Substitutions in a minibinder directed at a Bifidobacterium group 1 glycosyl transferase

The binder covered a largely helical surface of a group 1 glycosyl transferase from Bifidobacterium, where exposed nonpolar side chains lay among charged residues and neighboring loops. All structures and outcomes here were computed rather than measured, and experiments might show different effects on binding.

Target sequence, possibly a single domain: MSDHTLLIGNVGRFEPQKNQIHLLNIFSEIHKRCADSCLILIGQGSLEESLHRRVAELGLDRQVIFTGSIYRVEDYYAAMDMFVFPSLFEGLPVAPLEAQCSGLPVVMSKSCTDAVNINVKKNLIIDIQDSDEHIANKIYDWYQCVPKDRKSSVESSQFSMAKQIQSFEKIMEEPLE

Starting binder, 63 residues in three helices: MTVREFARKYGVNEEDGEYYYRIMHAIGAEVRRVRESGEKIPRNLREAARMAKAEADEAARRQ

Backbone model:
């Protein structure tokens, strides 16, 4: 019986804000603890050459997968074991919100607004100012205990999507409290 | 509601329409899941909804 490869994912533009260079350093430390692990980077951007160069410097050419921009990311969320989003700052980003809705365990930086953390039971908040080794150990240890059920609301019929937008609109009419 | 209908409703171009539609769809899906489970809607989920609306409204004003 072959072991399951731990697949870690990130979706976003390759820009300094998304902090993918730092993610590579963190993944390098996770990989030391879990040799059967891969990182999938979905996106494009100004840092693409720098990311490839850093992967080569770390000796991770066979473990880091670059997909380019993907129109239908749902299948990739379904394939991931965790989603790591170590941005330096965010407003309300699409990718980690969608990852959480897919039932995916999500790691995000404390530099993001609390509003991004819509499913606190399956999320880990990290401090990107901690050492890479500390962050990686925290992620790996947390992952051993996080719920692995993948219940999600992936129904994409027009009827289901209309109900979800309606639920969004109704909550806007309620007090914040 | 389609993305095009959403974009018209919110007064944004189609690119912004798709972006905010995905955000609001994700938030709405989680709201439904929490309510169907019988749990109370967390404060941060309510805050996410209000932030999404405010950002969409700002985008509409720029168009």
């Amino acid at each position: 019986m072959s072991d399951h490869t731990l697949l870690i994912g990130n979706v976003g533009r390759f820009e300094p804000q998304k902090n993918q260079i730092h993610l590579l350093n963190i993944f390098s430390e996770i990989h030391k603890r879990c040799a059967d692990s891969c990182l999938i980077l979905i996106g494009q951007g100004s840092l693409e050459e720098s990311l490839h160069r850093r992967v080569a410097e770390l000796g991770l050419d066979r473990q880091v997968i670059f997909t380019g921009s993907i129109y239908r990311v749902e299948d990739y969320y379904a394939a991931m074991d965790m989603f790591v989003f170590p941005s330096l700052f965010e407003g309300l980003p699409v990718a980690p919100l969608e990852a959480q809705c897919s039932g995916l365990p999500v790691v995000m930086s404390k530099s993001c607004t609390d509003a991004v953390n819509i499913n606190v039971k399956k999320n880990l908040i990290i401090d990107i100012q901690d050492s890479d080794e500390h962050i990686a150990n925290k992620i790996y240890d947390w992952y051993q205990c996080v719920p692995k059920d993948r219940k999600s609301s992936v129904e994409s019929s027009q009827f289901s999507m209309a109900k979800q937008i309606q639920s969004f609109e109704k909550i806007m009419e309620e007090p914040l409290e | 509601m389609t993305v095009r209908e959403f974009a018209r409703k919110y007064g944004v171009n189609e690119e912004d329409g798709e972006y905010y539609y995905r955000i609001m769809h994700a938030i709405g899906a989680e709201v439904r899941r929490v309510r169907e489970s019988g749990e109370k809607i967390p404060r941060n989920l309510r805050e996410a909804a209000r932030m999404a609306k405010a950002e969409a409204d700002e985008a509409a004003r720029r168009q």

In the starting model, the binder's second helix lay against target Val94, Leu97, Met161 and Phe168, and its third against target Ile118, Phe168, Met172 and Leu176. Every substitution below is in the binder. Each variant was built on and compared with the current lead, initially the starting design.

The first variant was p.Val31Leu/p.Arg35Ile. In the second helix, Val31 had rested on target Ser167 and Arg35 had formed a salt bridge with target Glu174. The pair was predicted to weaken binding greatly and was discarded. No reliable complex emerged, but isoleucine cannot supply the lost charge, and leucine may have been too long.

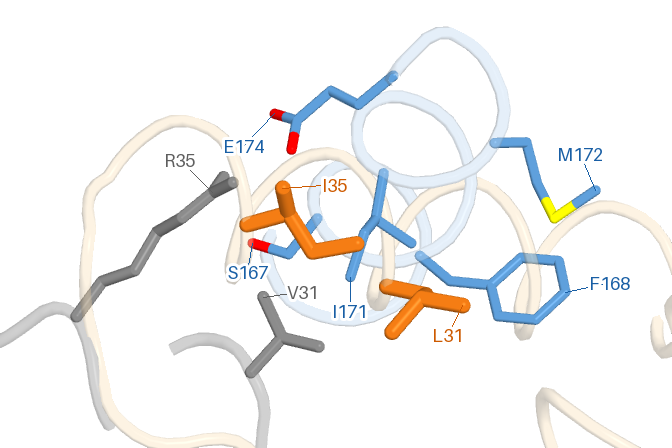
The p.Val31Leu/p.Arg35Ile variant overlaid on the earlier pose near target Ser167 and Glu174, with old side chains gray, new ones orange and target residues blue. Each close-up shows one of several predicted models, with close polar atoms joined by dashes; the discussion ignores those that don't recur across predictions.

In p.Tyr21Phe/p.Asn44Arg/p.Glu55Gln, the replaced Tyr21 had lain against target Met161 and Ile165, Asn44 had hydrogen-bonded to the backbone of target Asn117, and Glu55 had grazed target Gly91 and Leu92. The set was predicted to be very harmful and was dropped. Its placement was uncertain, although the much longer arginine would plausibly miss asparagine's backbone bond.

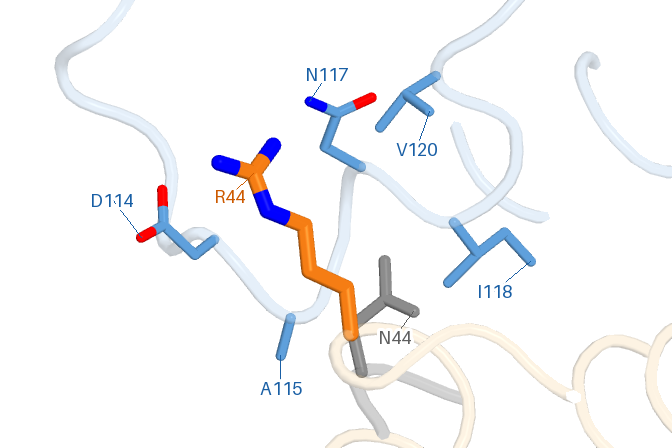
The p.Asn44Arg site beside target Asn117, Ile118 and Val120.

The variant p.Met1Val/p.His25Trp/p.Arg46Ile/p.Ala49Phe altered all of these contacts: Met1 lightly with target Ile165 and its neighbors, His25 with target Met161 and Gln164 (hydrogen-bonding to the latter), Arg46 with target Ile171, Glu174 and Leu176, and Ala49 with target Phe168. A large predicted weakening of binding ruled it out. The complex could not be modelled dependably, perhaps because the bulky new rings crowded the interface.

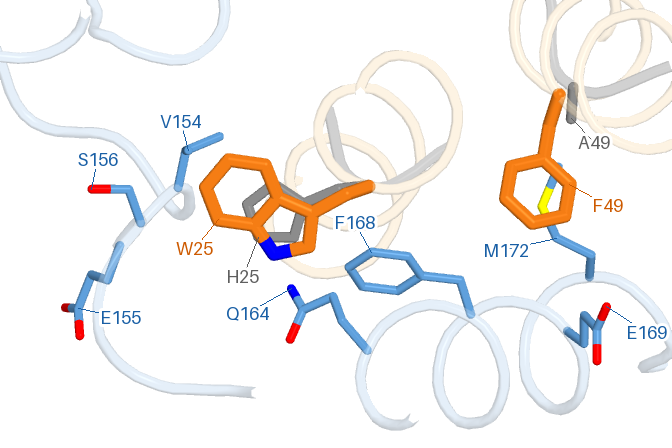
The p.His25Trp/p.Ala49Phe sites with target Gln164, Phe168 and Met172.

Next, p.Met24Asn/p.Arg35Lys replaced a methionine lying on target Phe168 and the arginine paired with target Glu174. It was predicted to be strongly deleterious and was not kept. No trustworthy arrangement was found. Since lysine preserves the charge, a polar amide against the target's aromatic ring seemed the likelier cause.

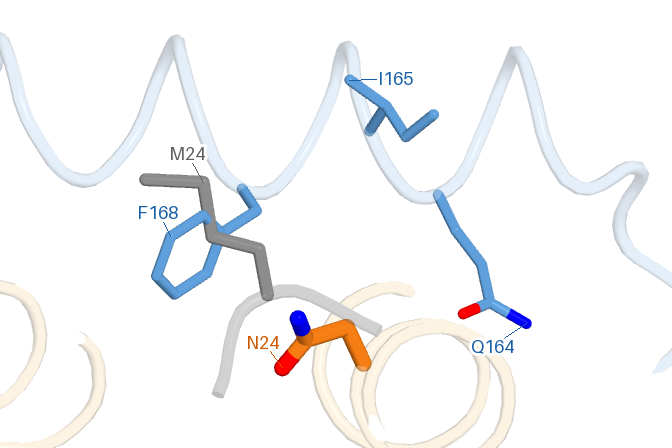
The p.Met24Asn site near target Ile165 and Phe168.

Before p.Glu30Arg/p.Arg32Lys/p.Ala48Leu/p.Lys53Asn, binder Glu30, Ala48 and Lys53 had touched target Ile118, Ala115 and Met172, respectively. Arg32 had lain along target Gln164, Ser167 and the like-charged Lys163. Binding was predicted to weaken sharply, so the current lead stood. The variant's position was unresolved; leucine may have overfilled the space at 48, while lysine at 32 would have left any repulsion in place.

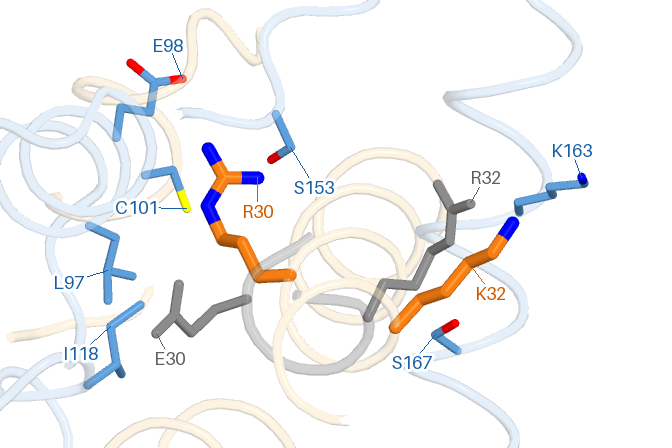
The p.Glu30Arg/p.Arg32Lys sites overlaid on the earlier pose, with target Cys101, Ile118 and Lys163.

With p.Arg22Lys/p.Met24Phe/p.Arg46His, the methionine on target Phe168 changed alongside Arg22 and Arg46, which had formed salt bridges with target Glu98 and Glu174, respectively. The combination was predicted to be neutral and was not adopted. Both bridges disappeared, but Lys22 still touched target Val94, Phe24 met target Phe168, and His46 stayed on target Ile171 and Leu176. Either these bridges mattered little or the phenylalanine offset their loss.

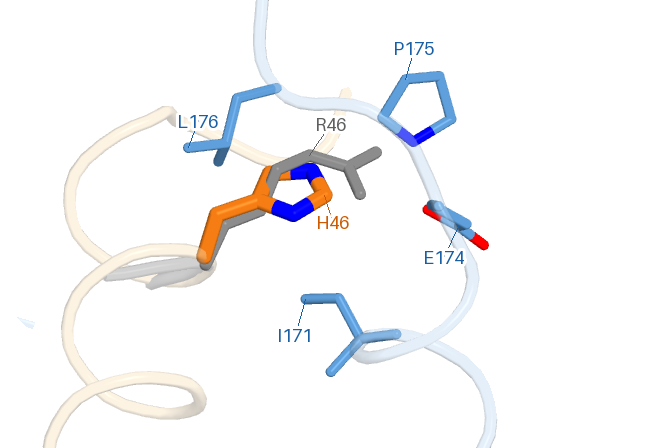
The p.Arg46His site with target Ile171, Glu174 and Leu176.

The substitutions p.Tyr10Leu/p.His25Ala/p.Arg32Ala removed the side chains that had hydrogen-bonded to target Glu169 (Tyr10) and Gln164 (His25), and the arginine near target Lys163. Together they were predicted to be beneficial, and this variant became the current lead. Leu10 made no lasting contact, Ala25 kept target Met161, Ala32 only brushed target Ser167, and binder Phe6 now reached target Ile165. Relief of charge repulsion, or a closer fit of the trimmed helix, may have outweighed the lost hydrogen bonds.

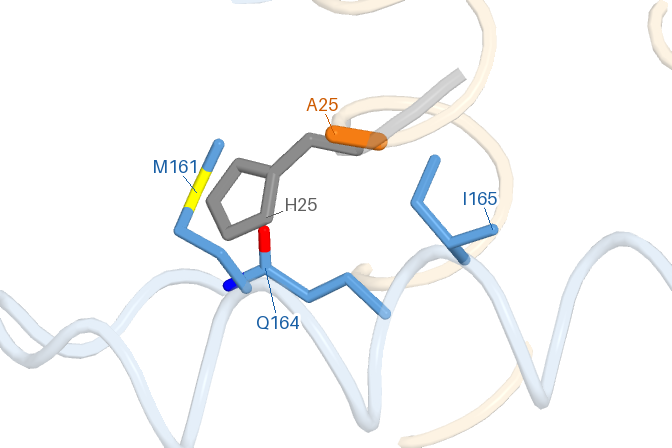
The p.His25Ala site facing target Met161, Gln164 and Ile165.

In p.Ala26Trp/p.Asn44Leu/p.Ala52Tyr, the outgoing alanines had sat against target Leu97 and Phe168, respectively, and the asparagine had bonded to the backbone of target Asn117. The prediction was of severe harm to binding, and the variant was set aside. It could not be placed with confidence. Large rings may not fit where the alanines sat, and leucine's side chain cannot hydrogen-bond.

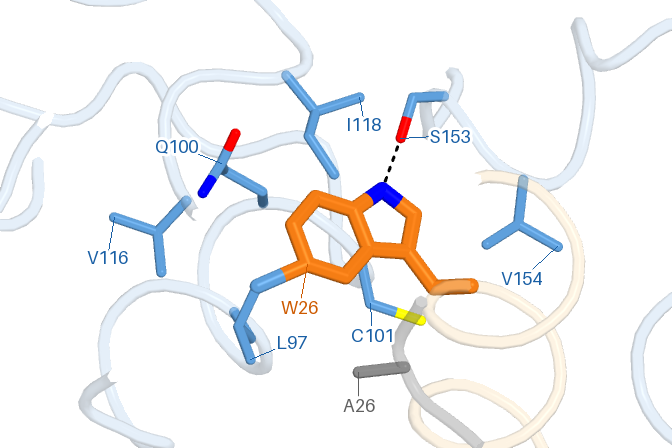
The p.Ala26Trp site near target Leu97, Cys101 and Ile118.

The variant p.Val31Gln/p.Ala32His/p.Met51Trp/p.Lys53Met followed. Val31 had contacted target Ser167 and Ile171, Ala32 had skimmed target Ser167, Met51 had lain on target Gly91, Leu92 and Thr113, and Lys53 on target Met172. It was predicted to weaken binding markedly and was rejected. With no dependable complex, the cause remained open, though added bulk at 31, 32 and 51 could have held the helices off the target.

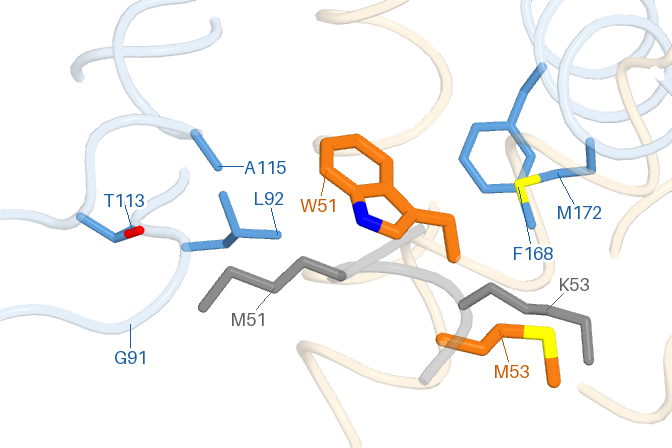
The p.Met51Trp/p.Lys53Met sites overlaid on the earlier pose, with target Leu92, Thr113 and Met172.

For p.Ala29Leu/p.Glu47Trp/p.Ala49Asn/p.Arg50Lys, the earlier contacts were Ala29 with target Ser153, Val154 and Gln164, Glu47 marginally with target Ala115, Ala49 with target Phe168, and Arg50 with target Leu176. These changes were predicted to be highly deleterious and were abandoned. The binding geometry was uncertain; crowding at 29 or a polar group beside target Phe168 could explain the result.

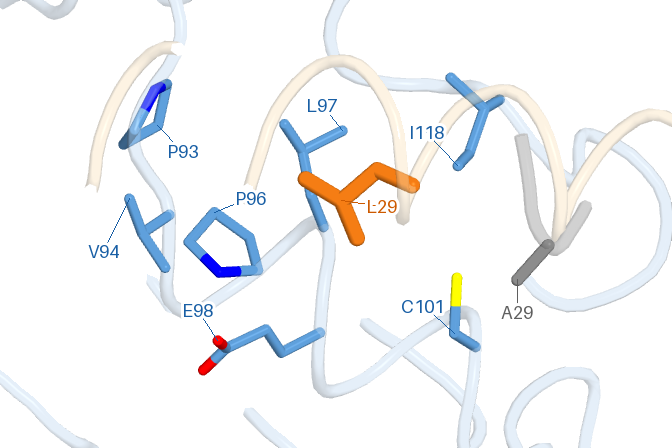
The p.Ala29Leu site overlaid on the earlier pose, with target Val94, Leu97 and Cys101 drawn.

Then p.Leu10Tyr/p.Met24Phe reverted a first-helix leucine that lacked a stable target contact and replaced the methionine on target Phe168. The pair was predicted to strengthen binding greatly and became the current lead. Tyr10 recovered its hydrogen bond to target Glu169, Phe24 lay against target Phe168, and binder Met1 settled on target Ile165. Both the restored bond and ring-to-ring packing could have contributed, but neither was tested alone.

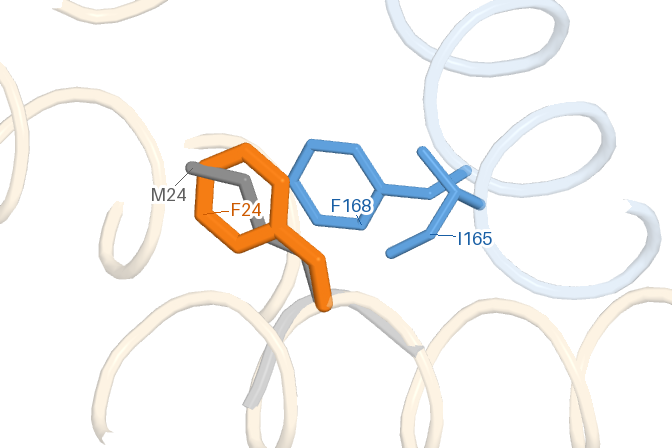
The p.Met24Phe site with target Ile165 and Phe168.

In p.Met1Leu/p.Ala25Met, the original side chains had rested on target Ile165 and Met161, respectively. The pair was predicted to be very harmful and was not retained. Leu1 only grazed target Ala162 and Ile165, whereas Met25 spread across target Met161, Gln164 and Ile165. The wider contact did not explain the decline, but methionine may have wedged the surfaces apart, consistent with the histidine and tryptophan results at 25.

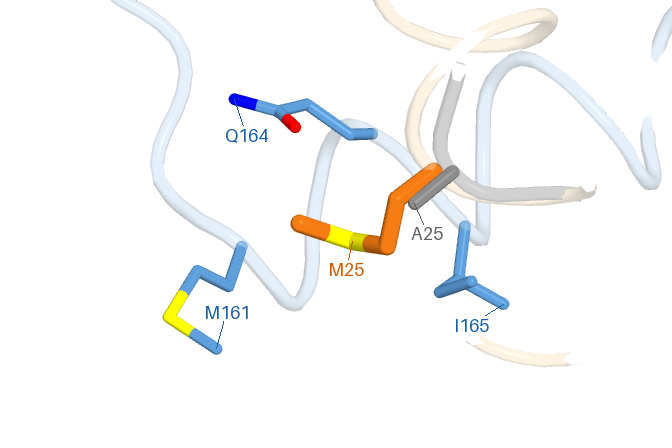
The p.Ala25Met site with target Met161, Gln164 and Ile165.

Ahead of p.Ala26Leu/p.Glu30Gln/p.Glu47Arg/p.Ala49Val, binder Ala26, Glu30 and Ala49 had touched target Leu97, Ile118 and Phe168, respectively, and Glu47 had scarcely reached target Leu176. The set was predicted to be helpful and was carried forward as the current lead. Leu26 extended to target Glu98 and Cys101, Gln30 added target Cys101 and a hydrogen bond to the backbone of target Ser152, and Val49 added target Ile171 and Met172. Arg47 remained peripheral, and binder Phe6 and Met51 lost their contacts with target Ile165 and Leu92. Moderate growth at 26 and 49 probably filled spaces too small for large rings, and glutamine can donate a hydrogen bond that glutamate cannot.

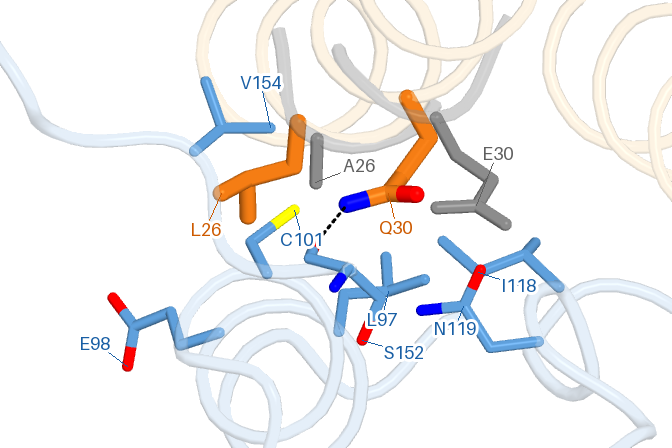
The p.Ala26Leu/p.Glu30Gln sites with target Leu97, Cys101, Ile118 and Ser152.

The third-helix variant p.Leu45Asp/p.Ala48Leu/p.Arg50Trp/p.Glu55Ala replaced residues lying on target Ile118, Ala115, Met172 and Leu92, respectively; Arg50 had also bonded to the backbone of target Glu174. Predicted binding weakened greatly, leaving the current lead unchanged. No convincing complex formed. A charge against target Ile118 was a plausible cause, as was the recurring leucine at 48.

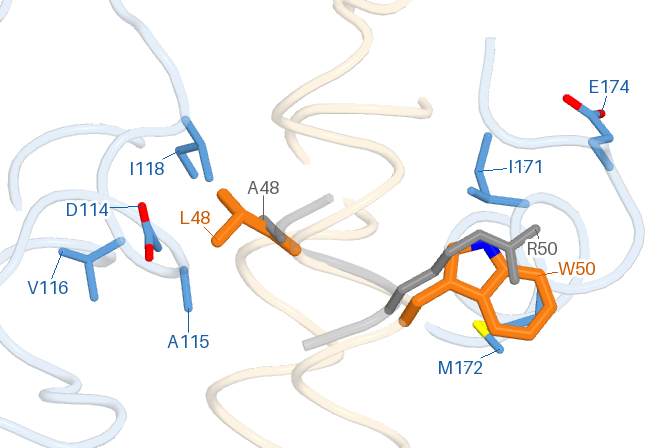
The p.Arg50Trp/p.Ala48Leu sites overlaid on the earlier pose, with target Ala115, Met172 and Glu174.

In p.Leu26Ile/p.Lys40Asn/p.Arg46Tyr/p.Val49Lys, Leu26 had covered target Leu97, Glu98 and Cys101, and loop residue Lys40 had brushed target Glu177. Arg46 had engaged target Ile171, Glu174 and Leu176, and Val49 target Phe168, Ile171 and Met172. The variant was predicted to be strongly deleterious and was discarded. Its orientation was unreliable, possibly because lysine put a charge into the nonpolar site at 49.

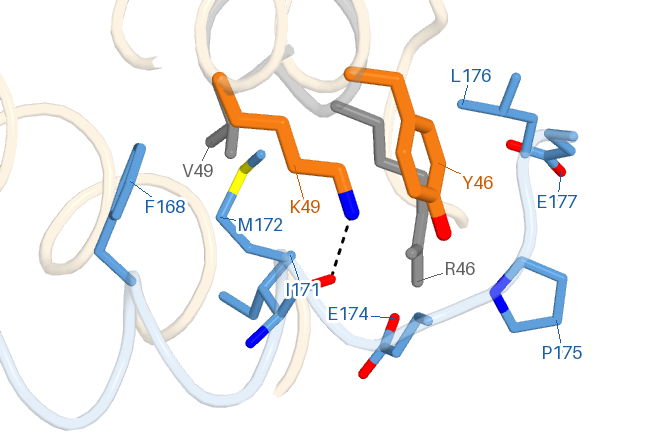
The p.Arg46Tyr/p.Val49Lys sites with target Phe168, Ile171, Met172 and Glu174.

The substitutions p.Ile41Met/p.Leu45Ser/p.Arg46Glu/p.Met51Arg affected loop residue Ile41 on target Ile171, Leu45 on target Ile118, Arg46 paired with target Glu174, and Met51 on target Asp114 and Ala115. They were predicted to weaken binding severely and were not adopted. The model gave no secure placement. Serine would remove nonpolar cover from target Ile118, and glutamate, unlike the tolerated histidine, could repel target Glu174.

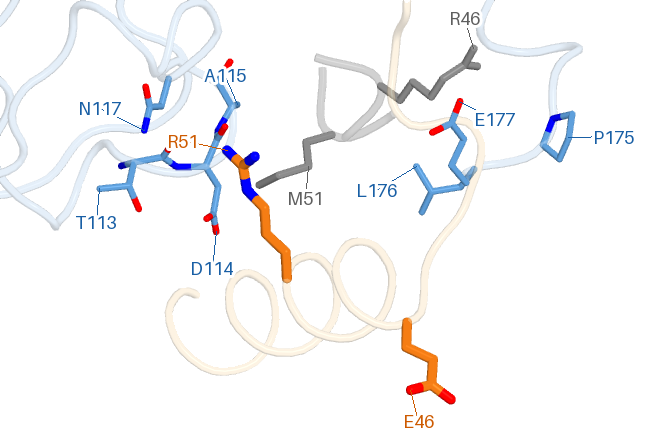
The p.Arg46Glu/p.Met51Arg sites overlaid on the earlier pose, with target Asp114, Ala115 and Leu176.

The best design overall carried p.Met24Phe/p.His25Ala/p.Ala26Leu/p.Glu30Gln/p.Arg32Ala/p.Glu47Arg/p.Ala49Val. It was predicted to bind far more strongly than the starting design, with a confidently modelled interface.

Its sequence was: MTVREFARKYGVNEEDGEYYYRIFALIGAQVARVRESGEKIPRNLRRAVRMAKAEADEAARRQ

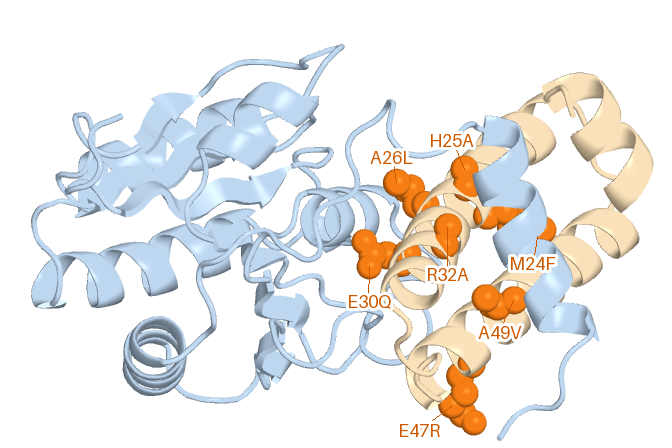
The whole final complex, with the target pale blue, the binder pale orange and side chains differing from the start as orange spheres.

Because substitutions always came in groups, preferences at single positions remained inferences. The predictions favored a closely fitted nonpolar core: binder Phe24, Ile27, Val49 and Ala52 around target Phe168, Ile23 and Leu26 on target Leu97, Val31 on target Ile171, and Leu45 on target Ile118. They favored small side chains at binder positions 25, 29, 32 and 48. Around this core, the preferred design had hydrogen bonds from binder Tyr10 to target Glu169 and from binder Gln30 and Asn44 to the target backbone, with basic residues facing target Glu98, Glu169 and Glu174, although the salt bridges from binder positions 22 and 46 appeared dispensable in one setting. The predictions disfavored large rings at binder positions 25, 26, 49 and 52, polar or charged side chains at 24, 45 and 49, and like charges facing target Lys163 or Glu174.